The target is streptomycin biosynthesis protein StrF from Eubacteriales.

Target sequence: MPNNNKIAFITCVNNEDVYSTCLDRINNLFIPYNYEIEIIPIRDSPNICNSYNKAIQQSDAKYKVYLHQDTLIVYINFISSILEIFIKNPDIGMLGVIGCKKIPTNGIWWDSIQKVGRIIESSSGNLKLINYNPSKPIEYVEAVDGLIMITQYDTEWREDLFSGCHFYDISQCIEFKRNNYKIAIPMQSTVWCIHDSGVANLDKYHTYKNIFLEEYVNLI

Starting minibinder sequence: HRRAKRVHVIQSKDDAEELLLMVIYYDGIVNVFEIKHSDLIYLSEVDGRIYYFYELQDGDQTFPIYIVEVDGELSVDRVIDDDGNVVQ

This is the structural model for those sequences.
Amino acid sequence: MPNNNKIAFITCVNNEDVYSTCLDRINNLFIPYNYEIEIIPIRDSPNICNSYNKAIQQSDAKYKVYLHQDTLIVYINFISSILEIFIKNPDIGMLGVIGCKKIPTNGIWWDSIQKVGRIIESSSGNLKLINYNPSKPIEYVEAVDGLIMITQYDTEWREDLFSGCHFYDISQCIEFKRNNYKIAIPMQSTVWCIHDSGVANLDKYHTYKNIFLEEYVNLI
Amino acid sequence: HRRAKRVHVIQSKDDAEELLLMVIYYDGIVNVFEIKHSDLIYLSEVDGRIYYFYELQDGDQTFPIYIVEVDGELSVDRVIDDDGNVVQ
């Protein structure tokens, strides 16, 4: 039985200095009365999917926030807002902060012409706003970015397919839809997250893209 | 009053009119405010630097903010809080 009053924050950690800032932001969040948080840094796992599956086995929290070590939550009422949405919407299995309404046929969500959401991007100290904020309180989407993925139900992460840092997030969105859950991006009255993405390593990107398309092409 | 530590001006990648002001407080609180570039009050241009003014309200606090633009990039030049302290 999941603990309905517990939120786990789950991060795959390989850089403690980067993670310390992420953790400081989490510790500054307002925690609603009778709720507790659980901090789950995973340090000794071969990949993100394996780490997230370990967290599912380890934690009884109903609510799980999967976030990168370089994701900074700057919206103090983040916990209250996600709880209000999930409690009112039991058919929503996942929330994110940026993504797309329709996954493009090439599988690359940021190529979508219907991007949704809002983040502050940080690259080498330069902050830029990426803004596709929905006008409705909740926008239903096909994909959300893995910088932060917030769930109220547990679904296995496809570590059988993805052992790197690419496409595990879009895959998880499709797996949630296979389980008849909706995925949504809430309107952000203020920016919720800063993401310091750095320089992406794309060497294995096309390998995981091809694996993704082979598995999911008939579902997108 | 809650004491501000730093103010950032943040430009949108896709819309030159969209700006954010982000106020970081010493107690760890972060407040983000949407403004428009056209809300900035032009002051002067000196040696390729364009100076603007904006008065930000955060609750009952008022922050006079001086913004400088160099080669299209905005940054905060200086901020003074309600108590007369310089905010970095």

All structures and binding outcomes here are a model's predictions, and none comes from an experiment.

The first candidate carries Glu18Gln, in the binder's second strand, where the glutamate lies against target Asn131 and hydrogen bonds to it. Predicted binding is sharply reduced, and the model cannot place the binder with confidence. Glutamine is nearly the same size, so the loss may reflect a preference for a charged hydrogen bond acceptor.

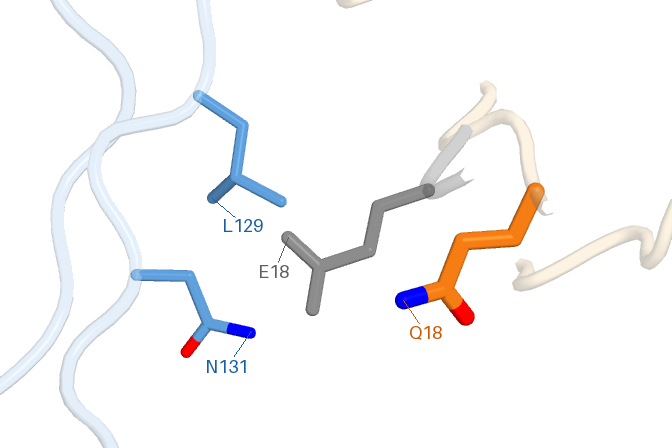
Glu18Gln overlaid on the parent pose near target Leu129 and Asn131, with the old side chain gray, the new one orange and target residues blue. Only one of the repeated predictions is pictured each time, with dashes for its possible hydrogen bonds; the description keeps to bonds found in a majority of the models.

The starting design remains the parent sequence, the best so far, and next receives Gln11Trp/Ser12Val/Ile29Val. Binder Gln11 makes a backbone hydrogen bond with target Leu129, Ser12 rests on that same leucine, and Ile29 grazes target Ile76. The predicted effect is negative. The binder docks differently: Val12 still meets Leu129, but Trp11 only brushes it, and Val29 lies against target Asp24. Losing the backbone bond may contribute, though no single substitution can be blamed.

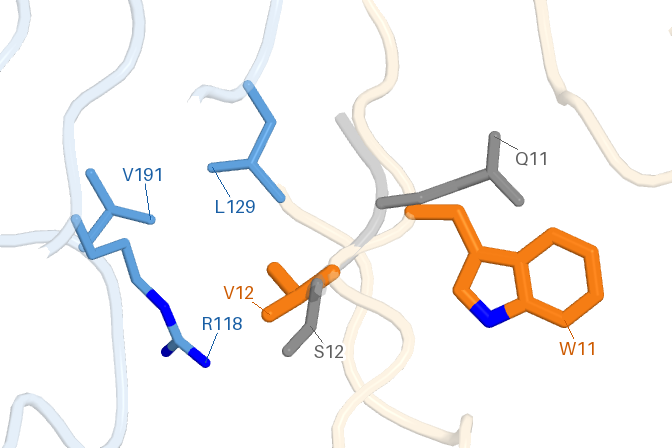
Ser12Val and Gln11Trp near target Arg118, Leu129 and Val191, with the old binder overlaid on the new pose.

Met22Tyr changes a second-strand residue that leans on target Ile194. This candidate is far less likely to bind, by the model, and has no reliable docking position. A flexible methionine can mold itself around a branched hydrophobic partner, which a rigid aromatic ring may be unable to do.

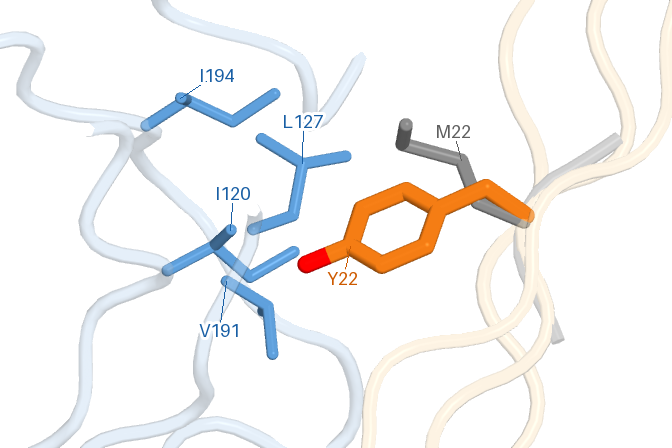
Met22Tyr on the parent pose, with target Ile120, Leu127, Val191 and Ile194.

Lys13Tyr/Met22Gln/Val30Arg alters separate parts of the binder. Lys13, in a loop, forms a salt bridge with target Glu121, lies along Lys128 and bonds backbone to backbone with Leu129. Binder Met22 and Val30 cover target Ile194 and Val74, respectively. The combination is computed to be highly unfavorable, leaving the complex uncertain. Removing a charge pair and putting polar groups against hydrophobic partners are both plausible causes.

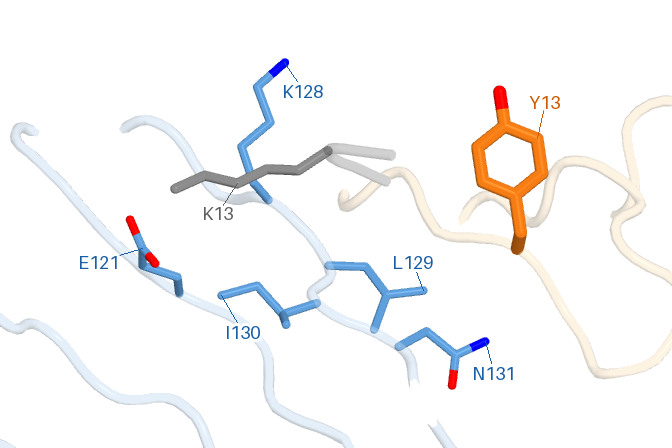
Lys13Tyr on the parent pose, beside target Glu121 and Lys128 through Asn131.

In Leu20Asn/Val32Tyr/Glu34Asn, the original leucine sits against target Ile120 and Leu129, the valine just reaches target Thr190, and the glutamate pairs with target Arg118. Predicted binding drops steeply, and no trustworthy arrangement emerges. The asparagines give up a hydrophobic contact and a negative charge while the tyrosine adds bulk, and any of these could be responsible.

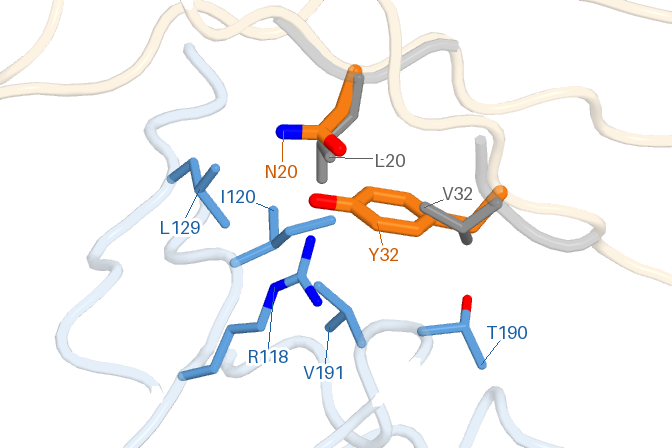
Leu20Asn and Val32Tyr with target Arg118, Ile120, Leu129, Thr190 and Val191.

Leu20Lys changes only the second-strand leucine that contacts target Ile120 and Leu129. The predicted effect is strongly negative, with the binder's placement now in doubt. Lysine would bring a charge onto a nonpolar patch, probably shedding water without finding a partner to compensate.

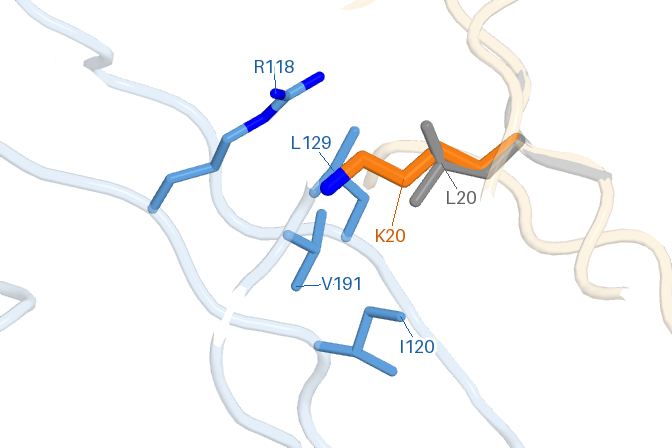
Leu20Lys on the parent pose, among target Arg118, Ile120, Leu129 and Val191.

The next candidate, Gln11Phe/Leu20Arg/Val30Arg, replaces the glutamine whose backbone bonds to target Leu129, the leucine on target Ile120 and Leu129, and the valine on target Val74. By the model, it is much less likely to bind, and no convincing complex forms. Arginine at binder position 20 may suffer as lysine seems to, but the accompanying substitutions prevent a firm assignment.

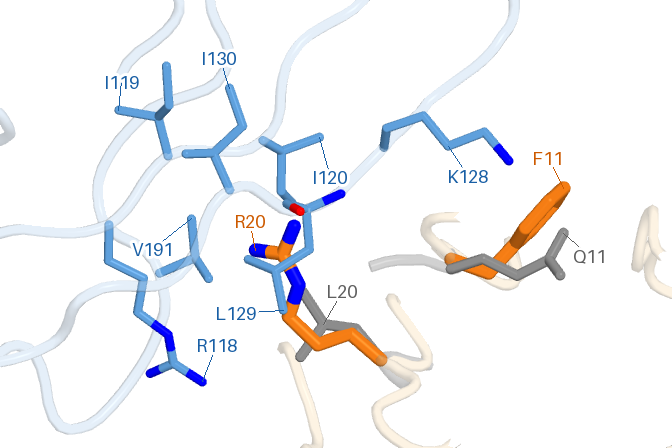
Leu20Arg and Gln11Phe on the parent pose, near target Arg118 through Ile120, Lys128 through Ile130, and Val191.

Ile29Asn/Val32Tyr involves third-strand residues that make only glancing contact, with target Ile76 and Thr190 respectively. Predicted binding is greatly reduced, and the model settles on no dependable pose. Such light contacts hardly explain the loss. Tyrosine may be too large for the space, or asparagine, a poor strand former, may unsettle the binder's sheet.

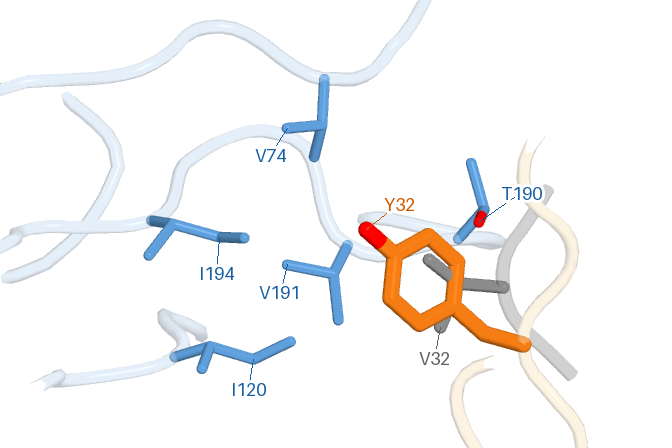
Val32Tyr with target Val74, Ile120, Thr190, Val191 and Ile194.

Gly28Trp alters a third-strand glycine whose backbone hydrogen bonds to Arg25 in a target helix. The substitution is computed to be very unfavorable, and the docking becomes unreliable. Having no side chain may let glycine approach the helix closely, or adopt a backbone shape that other residues resist.

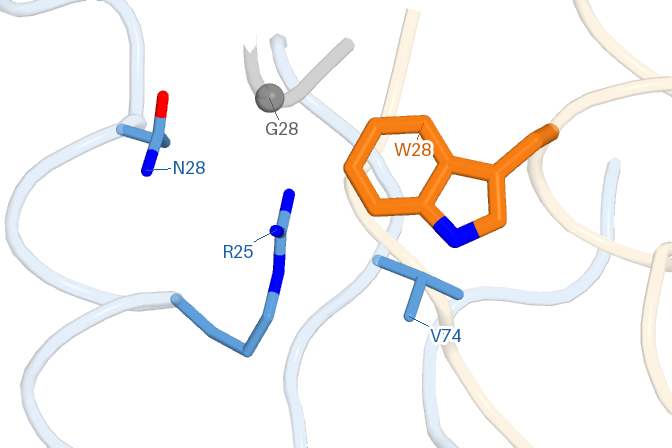
Gly28Trp on the parent pose, near target Arg25, Asn28 and Val74.

Lys36Arg/Ser44Gly changes residues in the binder's third and fourth strands, neither of which touches the target consistently. The predicted effect is positive, and this candidate becomes the parent sequence. Arg36 and Gly44 make no lasting target contact either, so the interface does not explain the gain. An effect on the binder's own fold is possible.

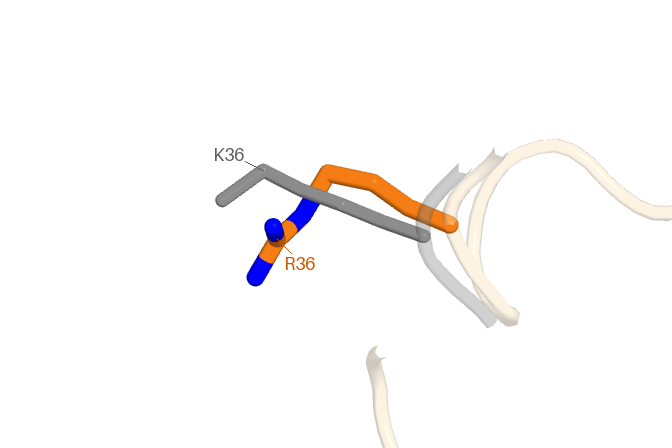
Lys36Arg, with no target residue close enough to be drawn.

Val32Ile adds one carbon to the third-strand residue that skims target Thr190. Predicted binding is improved, and the substitution is carried forward. Ile32 now lightly touches target Val74, Ile120 and Val191 as well as Thr190. It probably fills a little spare hydrophobic space while keeping the branched shape that suits a strand, whereas the tyrosine in earlier candidates may overfill it.

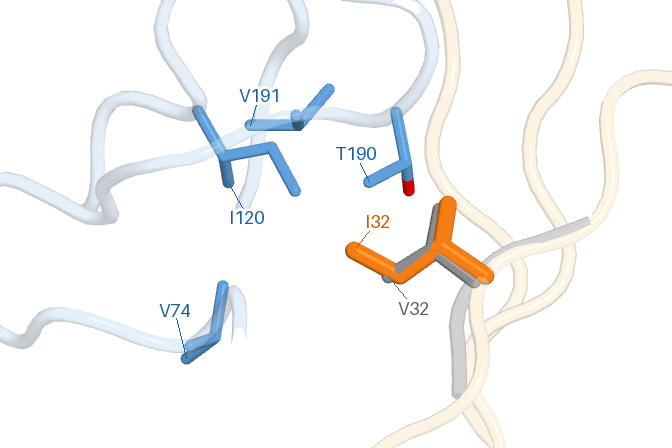
Val32Ile among target Val74, Ile120, Thr190 and Val191.

Glu18Leu/Leu20Trp/Met22Leu remodels the binder's second strand. In the current parent sequence, Glu18 touches target Leu129 and Asn131 and hydrogen bonds to the latter, Leu20 covers target Ile120 and Leu129, and Met22 meets target Ile194. The predicted effect is severely negative, with no credible binding geometry. All the new side chains are hydrophobic, which suggests that this property cannot stand in for the right shape or for the hydrogen bond.

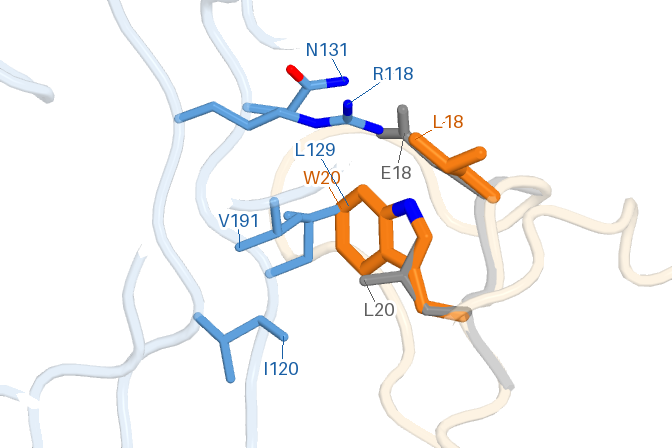
Leu20Trp and Glu18Leu on the parent pose, with target Arg118, Ile120, Leu129, Asn131 and Val191.

Glu34Asp shortens the third-strand side chain that forms a salt bridge with target Arg118. This candidate is far less likely to bind, by the model, which cannot position it reliably. The charge is preserved, so the shorter reach or a change in local strand geometry may be the difficulty in this particular sequence.

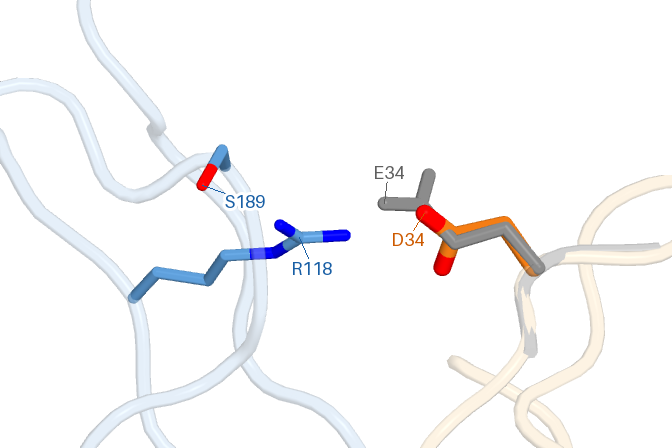
Glu34Asp on the parent pose, beside target Arg118 and Ser189.

With Ile10Ser/Glu34Val, the candidate replaces the acid paired with target Arg118 and a first-strand isoleucine nestled against target Ile120, Leu127, Lys128 and Leu129. The pair is computed to be strongly unfavorable, and the binding mode is left unresolved. Serine would cover little of that hydrophobic patch and valine cannot form a salt bridge, so either could account for the result.

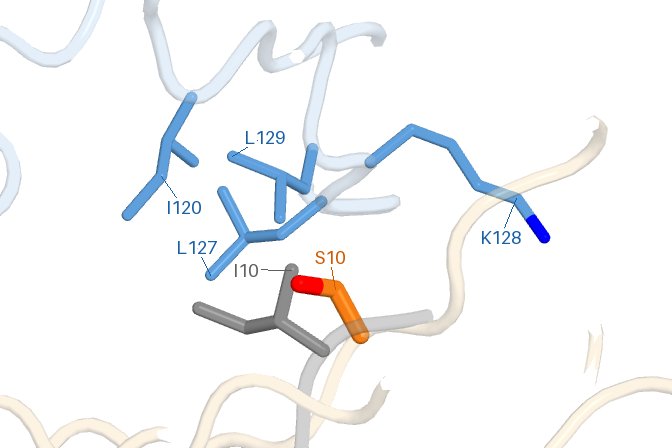
Ile10Ser on the parent pose, with target Ile120, Leu127, Lys128 and Leu129.

His8Tyr/Glu34Asp/Leu74Ala combines substitutions at binder His8, which rests on target Leu127, Glu34, which pairs with target Arg118, and Leu74, a seventh-strand residue with no persistent target contact. Predicted binding is improved, making this the new parent sequence. Tyr8 stays on Leu127, Asp34 keeps the salt bridge, and Ala74 still makes no regular contact. Elsewhere, binder Ile32 gains a backbone hydrogen bond to target Thr190, while Glu18 loses touch with target Leu129.

Aspartate can therefore reach Arg118 in the model, despite its poor showing alone. Tyrosine may cover Leu127 better than histidine, or the combination may reseat the strands enough to suit the shorter acid. The credit belongs to the set as a whole.

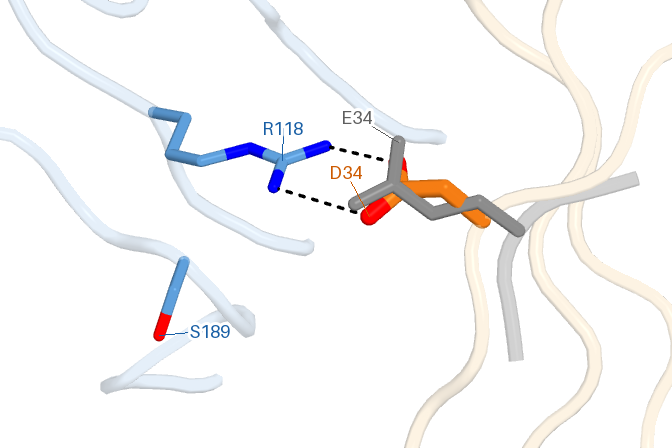
Glu34Asp with target Arg118 and Ser189.

Ile10Trp puts a large ring in place of the isoleucine that fits against target Ile120, Leu127, Lys128 and Leu129. Predicted binding falls a long way, and the pose is no longer well defined. Tryptophan probably crowds the site. Together with the serine-containing candidate, this suggests a need for a hydrophobic side chain of moderate size.

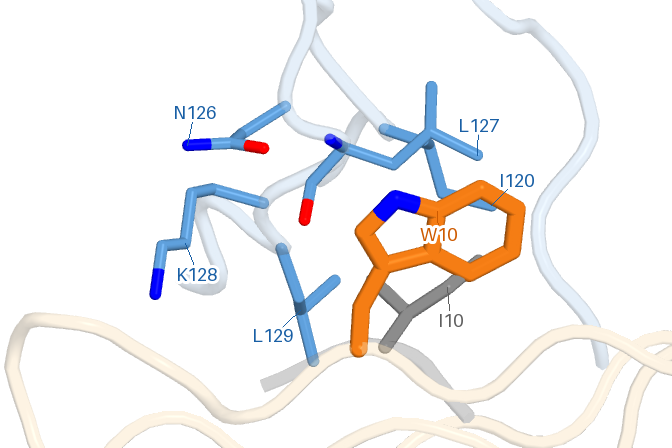
Ile10Trp on the parent pose, near target Ile120 and Asn126 through Leu129.

In Asp27Glu/Gly28Asn/Glu73Asn, the binder's loop residue Asp27 originally brushes target Asn28, its Gly28 backbone bonds to target Arg25, and its Glu73 forms a salt bridge with target Lys128. The predicted effect is heavily negative, without a dependable model of the complex. Adding a side chain at the glycine may again be costly, although the lost charge pair is also a reasonable explanation.

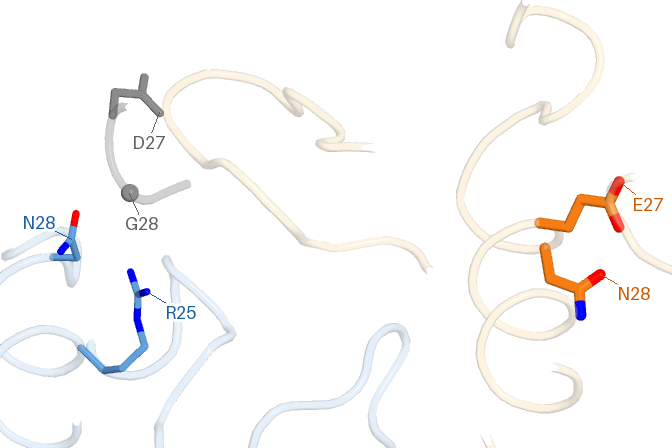
Gly28Asn and Asp27Glu on the parent pose, beside target Arg25 and Asn28.

Val30Ala trims the third-strand valine that sits against target Val74. It is computed to be very unfavorable, and the model loses confidence in where the binder sits. Alanine probably leaves a gap at this hydrophobic contact, and it also supports a strand less well than valine.

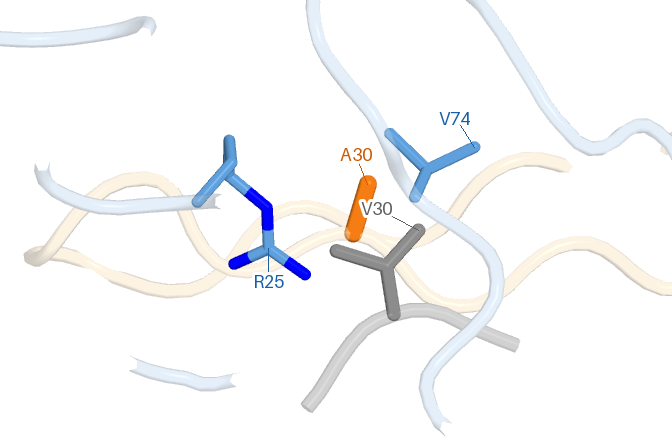
Val30Ala on the parent pose, near target Arg25 and Val74.

The best design overall carries His8Tyr/Val32Ile/Glu34Asp/Lys36Arg/Ser44Gly/Leu74Ala. Its predicted binding is greatly improved over the start, and its interface is modelled with confidence.

Final sequence: HRRAKRVYVIQSKDDAEELLLMVIYYDGIVNIFDIRHSDLIYLGEVDGRIYYFYELQDGDQTFPIYIVEVDGEASVDRVIDDDGNVVQ

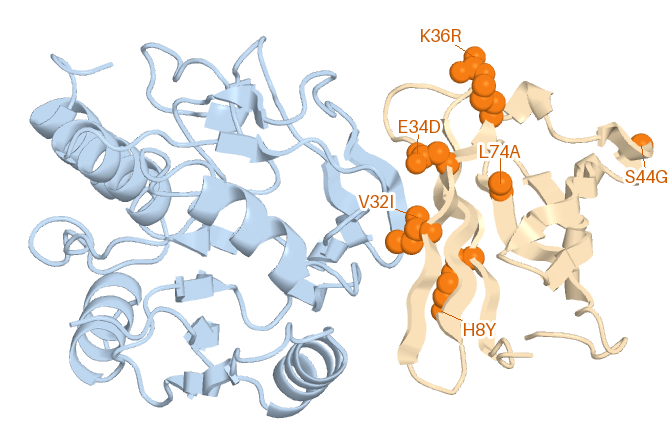
The whole final complex, with the target pale blue, the binder pale orange and the side chains that differ from the start as orange spheres.

Against StrF, the predictions favor strands that present closely fitted hydrophobic side chains. Binder Ile10 and Leu20 cover target Ile120 and Leu129, flexible Met22 meets target Ile194, and Val30 meets target Val74. Isoleucine is preferred to valine at binder position 32, and Tyr8 provides a ring against target Leu127.

Around these, the favored design keeps specific polar partners. Binder Glu18 hydrogen bonds to target Asn131 and Asp14 to target Tyr132, while binder Lys13, Asp34 and Glu73 pair with target Glu121, Arg118 and Lys128, respectively. Of these positions, only 18 and 34 are tested alone, and the better acid at 34 depends on the surrounding sequence. Backbone hydrogen bonds join binder Gln11 and Lys13 to target Leu129, Gly28 to target Arg25, and Ile32 to target Thr190.

The predictions argue against a positive charge at binder position 20, large rings at 10, 22 or 28, shrinking Val30 and neutralizing Glu18. They favor preserving this snug interface, making modest additions where room remains, and exploring positions outside the contact surface as well.